A nanobody against a DUF995 domain-containing protein from Burkholderiaceae

Target sequence: MIGVLLLAGAALAQTSPANKPIESTHRAGPNGLEGWIESYPFEDGQSYPTTLVIAQGRYVIRRIKGDPFVWRWMFWENGKQVAYQTGSLHFNLWCVLVDIPSGRELAHHDCYRELADDAPAWVKSLQDAR

Starting nanobody (VHH): QVQLQESGGGLVQAGGSLRLSCAASGSISSFLEMGWYRQAPGKQRELVAHSAVGIGTNYADSVKGRFTISRDNAKNTVYLQMNSLKPEDTAVYYCNAARVDRDTDVYEYWGQGTQVTVSS

Co-folded model of the target and the binder:
């Protein structure tokens, strides 16, 4: 029993080779980019969308973990950036903008509340993605 | 098509308790988010309590310590235990649930609501 203390329903993929993720449809982006969602099983036996994967030319170049889930997402700035939603749909939803080459967060914005008319363009576009 | 049905509302005196139930026509283990909202006459609908897989439970500040959300997966039911009720808790209470598919498309369901009236 002692060796399973780390099984808290999130991010237990560190040494779980039998837990293969389910992939969403792969979405093509600019410059040979593509992205998709990996869903991993939780303690309830259901798989949830925890990871946004970005690849280019058959190589995975970025893996972005939600907190805890990734919802809508899109490429931004001709594929230099990716935007995604994370958090709770019903309490706290955040929009996050990430630089793909570095993996660094560039910005975040409250996306649970109604957006102001002067909200950043990437936020407005992400709300309409899909 | 999933349906949500609330029950357990009614008239209660201030300081009293009620337990609301929300029965789902399908398994609730597939819902990543379930919760309760309320709307009083002339006011906007507000979150009361919410349970989300991977996050936990969140409550509106006005109800913390008095209300408790819980799940019974075997009965496909979500509960809201409401204690120490106040007249300002008077509202129609709505059950809400959300699930996603593998492409992260969100499916959201709402009940029809149940009236809670707290008399002074």
């Amino acid at each position: 029993m002692i060796g399973v203390l780390l099984l808290a329903g999130a991010a237990l993929a560190q040494t779980s080779p039998a837990n293969k993720p389910i992939e969403s449809t792969h979405r093509a982006g600019p410059n040979g980019l593509e992205g998709w969602i990996e869903s991993y099983p939780f303690e309830d036996g259901q798989s949830y969308p925890t990871t946004l994967v970005i690849a280019q030319g058959r190589y995975v170049i970025r893996r972005i973990k939600g907190d805890p889930f990734v919802w809508r997402w899109m490429f931004w700035e001709n594929g230099k950036q990716v935007a995604y939603q994370t958090g709770s749909l019903h309490f706290n939803l955040w929009c996050v903008l990430v630089d793909i080459p570095s993996g660094r967060e560039l910005a975040h914005h409250d996306c649970y509340r109604e957006l102001a008319d002067d909200a950043p363009a990437w936020v407005k576009s992400l709300q309409d993605a899909r | 098509q999933v349906q949500l049905q609330e029950s357990g509302g009614g008239l209660v005196q201030a300081g009293g308790s009620l337990r609301l139930s929300c029965a789902a026509s399908g398994s609730i283990s597939s819902f990543l988010e379930m919760g309760w909202y309320r709307q009083a006459p002339g006011k906007q609908r507000e979150l009361v309590a919410h349970s989300a897989v991977g996050i936990g439970t969140n409550y509106a500040d006005s109800v913390k310590g008095r209300f408790t959300i819980s799940r019974d997966n075997a009965k496909n039911t979500v509960y809201l235990q409401m204690n120490s009720l106040k007249p300002e808790d008077t509202a129609v209470y709505y059950c809400n649930a959300a699930r996603v598919d593998r492409d992260t498309d969100v499916y959201e369901y709402w009940g029809q609501g149940t009236q809670v009236t707290v008399s002074s």

The site combines strands and loops of the target. At the start, the binder's CDR1 and CDR2 meet the target's aromatic F42, Y48, F69 and W71, several binder residues surround target H90 and F91, and CDR3 reaches toward target I22, T25 and P49. Numbering runs sequentially along each chain, without an antibody scheme.

All structures and binding outcomes here are computed, not measured. Each candidate is built from and compared with the parent, the best design so far. Substitutions always refer to the binder.

1. G54T adds a side chain in CDR2, where the glycine only grazes target F42 and P68. What is the verdict on it? Prediction: detrimental, by a large margin. The model cannot place the binder with confidence, so no new contacts can be read. The loop may need glycine's backbone freedom, or may lack room for a branched side chain.

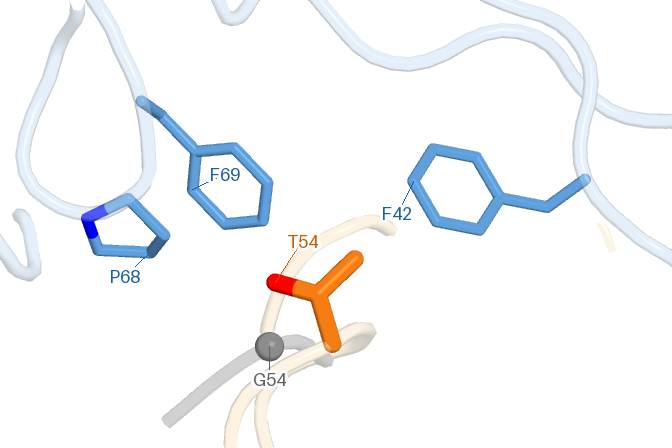
G54T near target F42, P68 and F69, with the old side chain in gray, the new one in orange and target residues in blue. These views use one predicted model apiece and draw its polar contacts as dashes; a bond that most other predictions lack is treated as absent in the text.

2. I55G removes a CDR2 side chain lying against target P68 and S88, while N96Y replaces a CDR3 residue that packs and hydrogen-bonds with target H90. Does the pair compromise binding relative to the parent? Prediction: no, it is an improvement, and this candidate becomes the parent. Y96 keeps both interactions with H90. G55 merely brushes target E43, but the backbone of binder G54 gains a hydrogen bond to it. A more flexible CDR2 or an aromatic partner for the histidine could help, though neither substitution is tested alone.

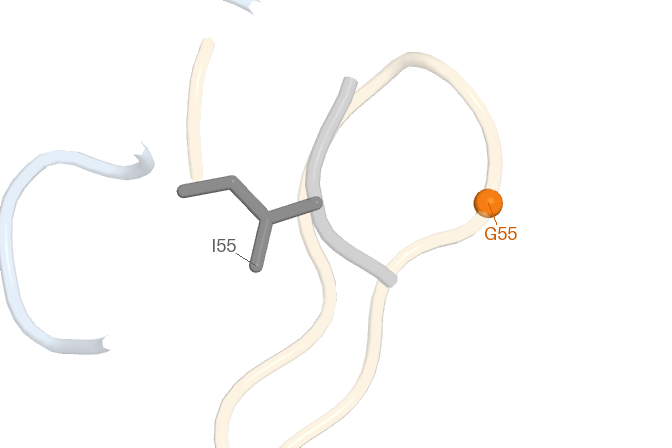
I55G, with the old binder laid onto the new pose and no target residue near enough to be drawn.

3. S30V alters a CDR1 serine that hydrogen-bonds to target D44 and rests against D44 and Q46. Is this bad news for binding? Prediction: yes, very bad news. Valine still touches D44 and makes a backbone hydrogen bond to Q46, but the bond to D44 disappears, as does that between binder G54 and target E43. This polar edge probably suits a small hydroxyl better than a branched hydrocarbon.

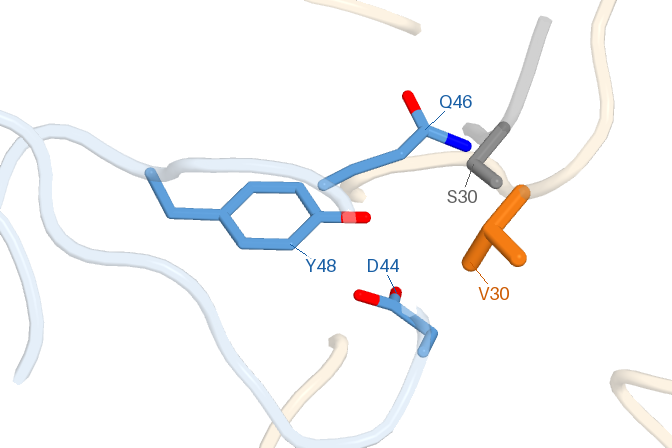
S30V beside target D44, Q46 and Y48.

4. D103R and T104S change neighbors in CDR3. The aspartate hydrogen-bonds to the side chain and backbone of target T25, and the threonine packs against target I37 and P49. Is the pair positive, negative or null for affinity? Prediction: strongly negative, most likely. No reliable binding pose emerges. Replacing a short hydrogen-bond acceptor with a long, positive donor could break the link to T25, but the serine's share cannot be separated.

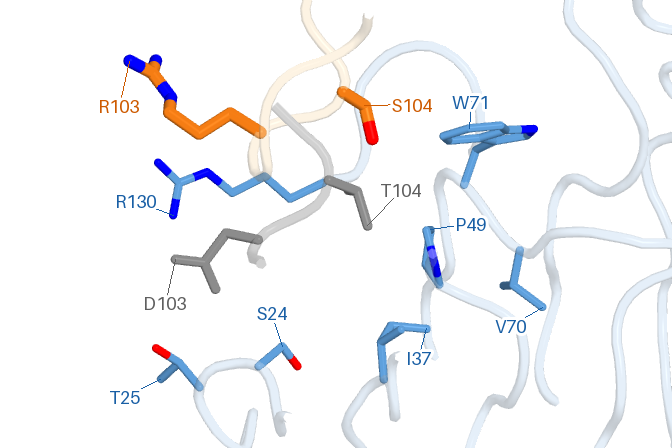
D103R and T104S among target S24, T25, I37, P49, V70, W71 and R130.

5. Assume L32I is introduced in CDR1, where leucine contacts target Y48, F69, W71 and L89. Does binding drop? Prediction: no, it rises, and the substitution is carried forward. Isoleucine gives up L89 but keeps all three aromatics. Binder V100 and V106 gain packing on target P49 and W71 respectively, although the salt bridge from binder D105 to target R130 is among the losses. Branching nearer the backbone may let CDR1 and CDR3 fit together better on this hydrophobic patch.

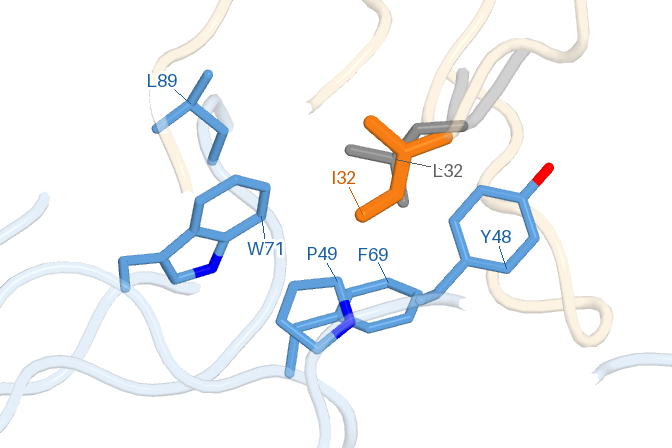
L32I with target Y48, P49, F69, W71 and L89.

6. I32L restores leucine where isoleucine meets target Y48, F69 and W71, and T57S trims a CDR2 threonine that skims target F91. What is the verdict on the two together? Prediction: detrimental. Leucine touches the same aromatics, serine has no lasting target contact, and binder T104 leaves target P49. Undoing the previous gain plausibly costs something, but either substitution could contribute.

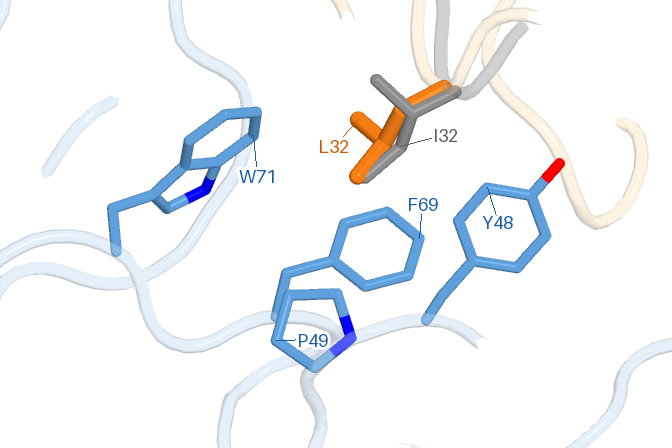
I32L with target Y48, P49, F69 and W71.

7. T104A shortens the CDR3 threonine that sits against target I37 and P49. Does it compromise binding? Prediction: no, it roughly matches the parent, which is retained. Alanine keeps P49 and loses I37. This suggests that neither the hydroxyl nor the I37 contact is essential.

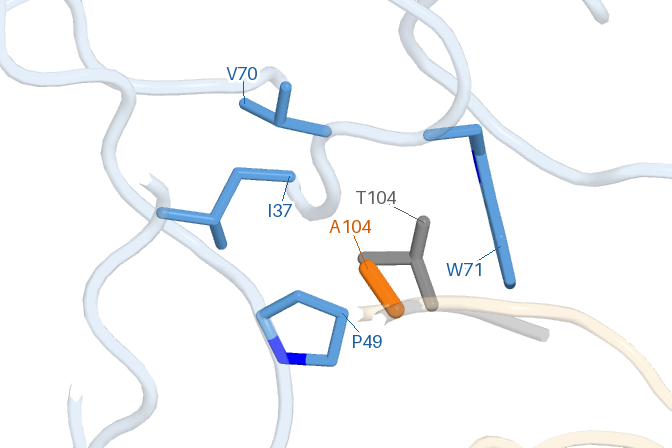
T104A near target I37, P49, V70 and W71.

8. V53W puts a large aromatic in CDR2, where valine nestles against target F42, Y48 and F69. Is that bad news for binding? Prediction: yes, and the loss is large. Tryptophan touches F42 and Y48 but no longer F69. The space among these rings probably fits a compact hydrophobic group and cannot take an indole.

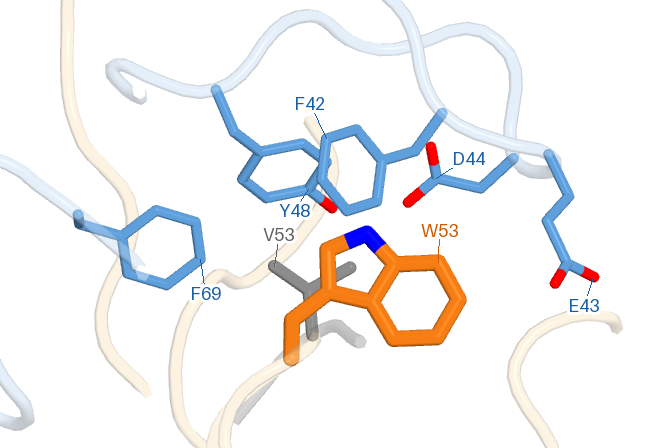
V53W with target F42, E43, D44, Y48 and F69.

9. T104N offers an amide in place of the threonine packed against target I37 and P49. How does it rate for affinity: positive, negative or null? Prediction: most likely negative, and heavily so. Asparagine keeps both contacts and adds hydrogen bonds to the backbone of target V70 and W71, but the binder shifts and its V100 loses target P49. Since alanine is tolerated, the likely problem is accommodating a larger polar group. Extra hydrogen bonds need not mean a better fit.

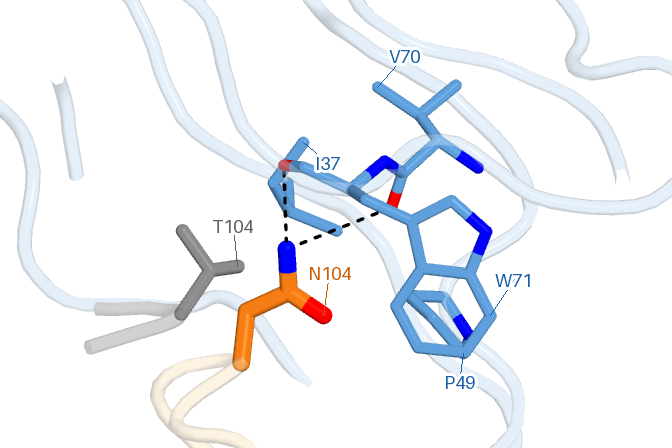
T104N near target I37, P49, V70 and W71.

10. Suppose F31W enlarges a CDR1 phenylalanine that makes only glancing contact with target Y48. Does binding fall? Prediction: no, it rises, giving a new parent. The backbone of W31 hydrogen-bonds to Y48, and binder S30 now packs there too. Binder E33 gains packing and a backbone-directed hydrogen bond at target H90, while CDR3 gives up contacts with target I37 and W71. The indole may act indirectly, by settling CDR1 into a better position.

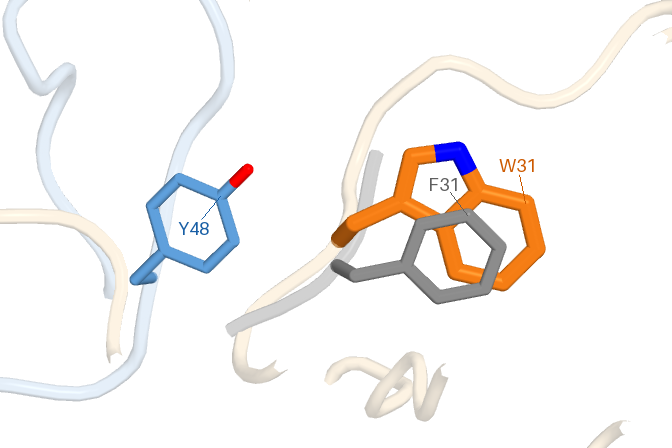
F31W beside target Y48.

11. T57S now comes alone, removing a methyl from the threonine at the fringe of target F91. What is the verdict? Prediction: detrimental. Serine makes no consistent target contact, and binder E33 trades its hydrogen bonds and packing at target H90 for target S88. The branched threonine may support the local binder structure facing this target loop.

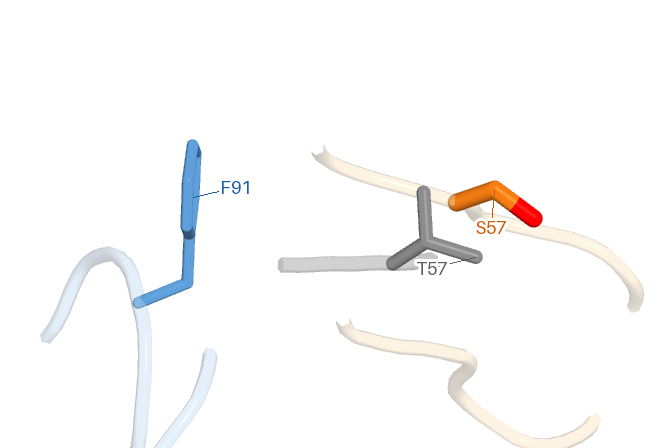
T57S near target F91.

12. T57V swaps that threonine's hydroxyl for a methyl, again at the edge of target F91. Does it weaken binding relative to the parent? Prediction: no, the two are about equal, and threonine stays. Valine touches F91 just as lightly. Taken with the serine result, this suggests that branched shape matters more here than hydrogen bonding.

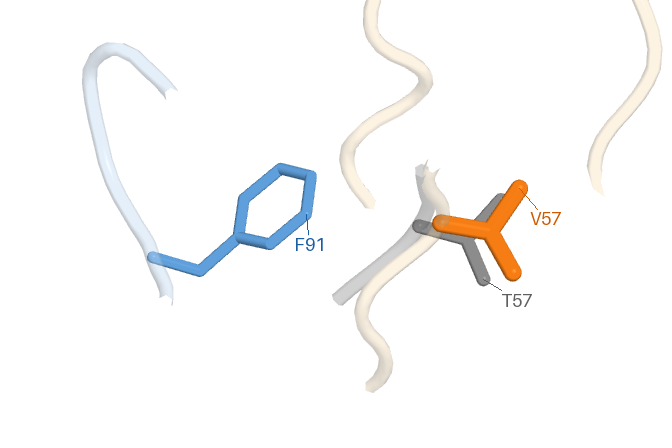
T57V near target F91.

13. G56L adds a hydrophobic side chain to a CDR2 glycine that hardly reaches target F91. Is this bad news for binding? Prediction: yes, it is. Leucine does pack against F91, but binder A52 loses its contact with that ring. Binder E33 also loses part of its hold on target H90, although binder Y96 gains a hydrogen bond there. The leucine seems to displace existing packing, and may restrict the loop as well.

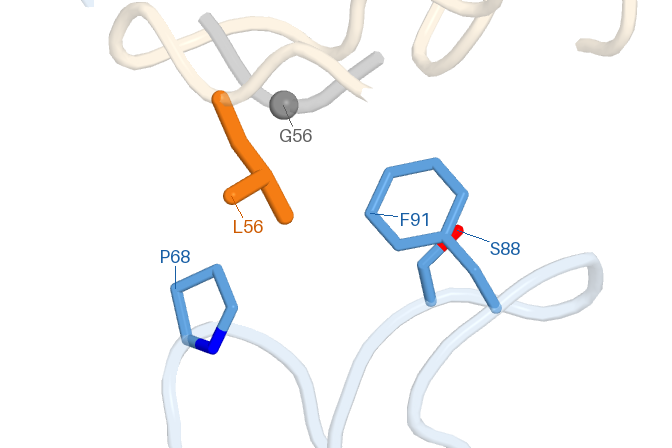
G56L with target P68, S88 and F91.

14. D103L exchanges the aspartate that hydrogen-bonds to the side chain and backbone of target T25 for a nonpolar residue of similar size. Is it positive, negative or null for affinity? Prediction: sharply negative, in all likelihood. Leucine lies against target I22, E23 and S24 instead, and CDR1 loses hydrogen bonds to target Q46 and Y48. The T25 bonds probably anchor CDR3 in a way that packing cannot replace.

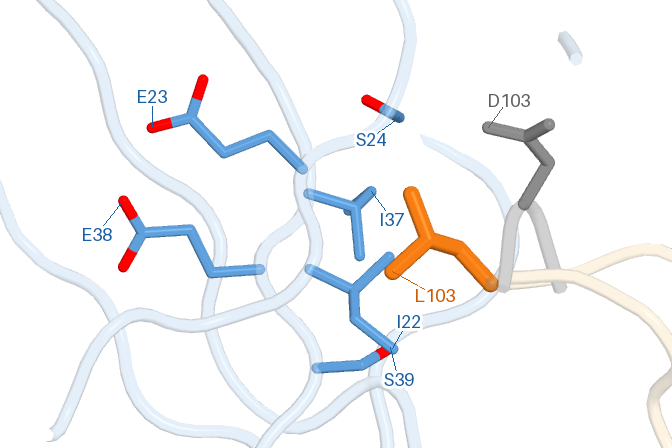
D103L, with the old binder laid onto the new pose, near target I22, E23, S24, I37, E38 and S39.

15. Assume I32E and D103E are introduced together. The isoleucine contacts target Y48, F69 and W71, and the aspartate holds target T25 by side chain and backbone. Does binding drop? Prediction: yes, steeply. E32 touches the same aromatics plus target P49, E103 loses the bond to the T25 backbone, and CDR1 again loses its bonds to target Q46 and Y48. Placing a charge among aromatic rings is probably costly, and the longer acid may overreach at T25, but their effects are not separable.

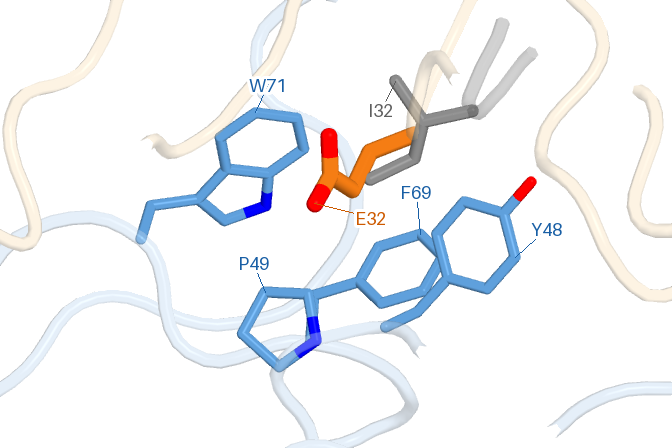
I32E with target Y48, P49, F69 and W71.

The best design is candidate 10, which carries F31W, L32I, I55G and N96Y. It has a confidently modelled interface and is predicted to bind far better than the starting nanobody.

Final sequence: QVQLQESGGGLVQAGGSLRLSCAASGSISSWIEMGWYRQAPGKQRELVAHSAVGGGTNYADSVKGRFTISRDNAKNTVYLQMNSLKPEDTAVYYCYAARVDRDTDVYEYWGQGTQVTVSS

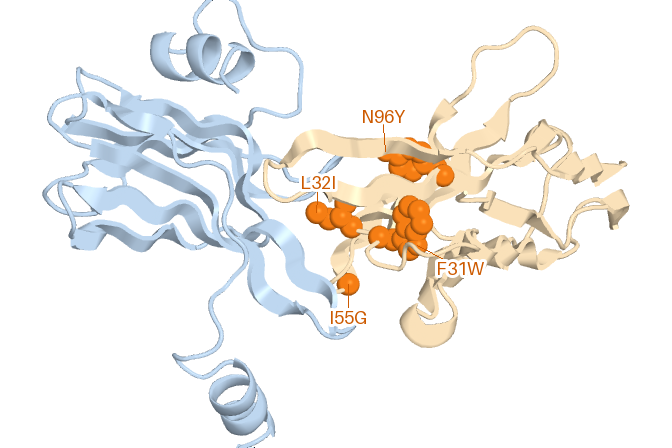
The whole final complex, with the target in pale blue, the binder in pale orange and side chains that differ from the start as orange spheres.

Against the target's aromatic patch of F42, Y48, F69 and W71, the predictions favor compact, branched hydrophobic residues: I32 and V53 in the binder. Beside them, they favor tryptophan at binder position 31 and serine at 30, with binder S29 hydrogen-bonding to target Q46. In CDR3, they favor D103 for its bonds to target T25, and a small residue, threonine or alanine, at 104 against target P49.

In the best model, target H90 and F91 are held by binder E33, H50, A52, N58 and Y96, though none of these is varied alone. The predictions favor keeping glycine at binder positions 54 and 56 and threonine or valine at 57, while G55 and Y96 are supported only as a pair. They disfavor added bulk at 53, 54 and 56, valine at 30, serine at 57, asparagine at 104, replacing D103 and, less certainly, a charge at 32. A new contact appears worth little here if making it disturbs the rest of the interface.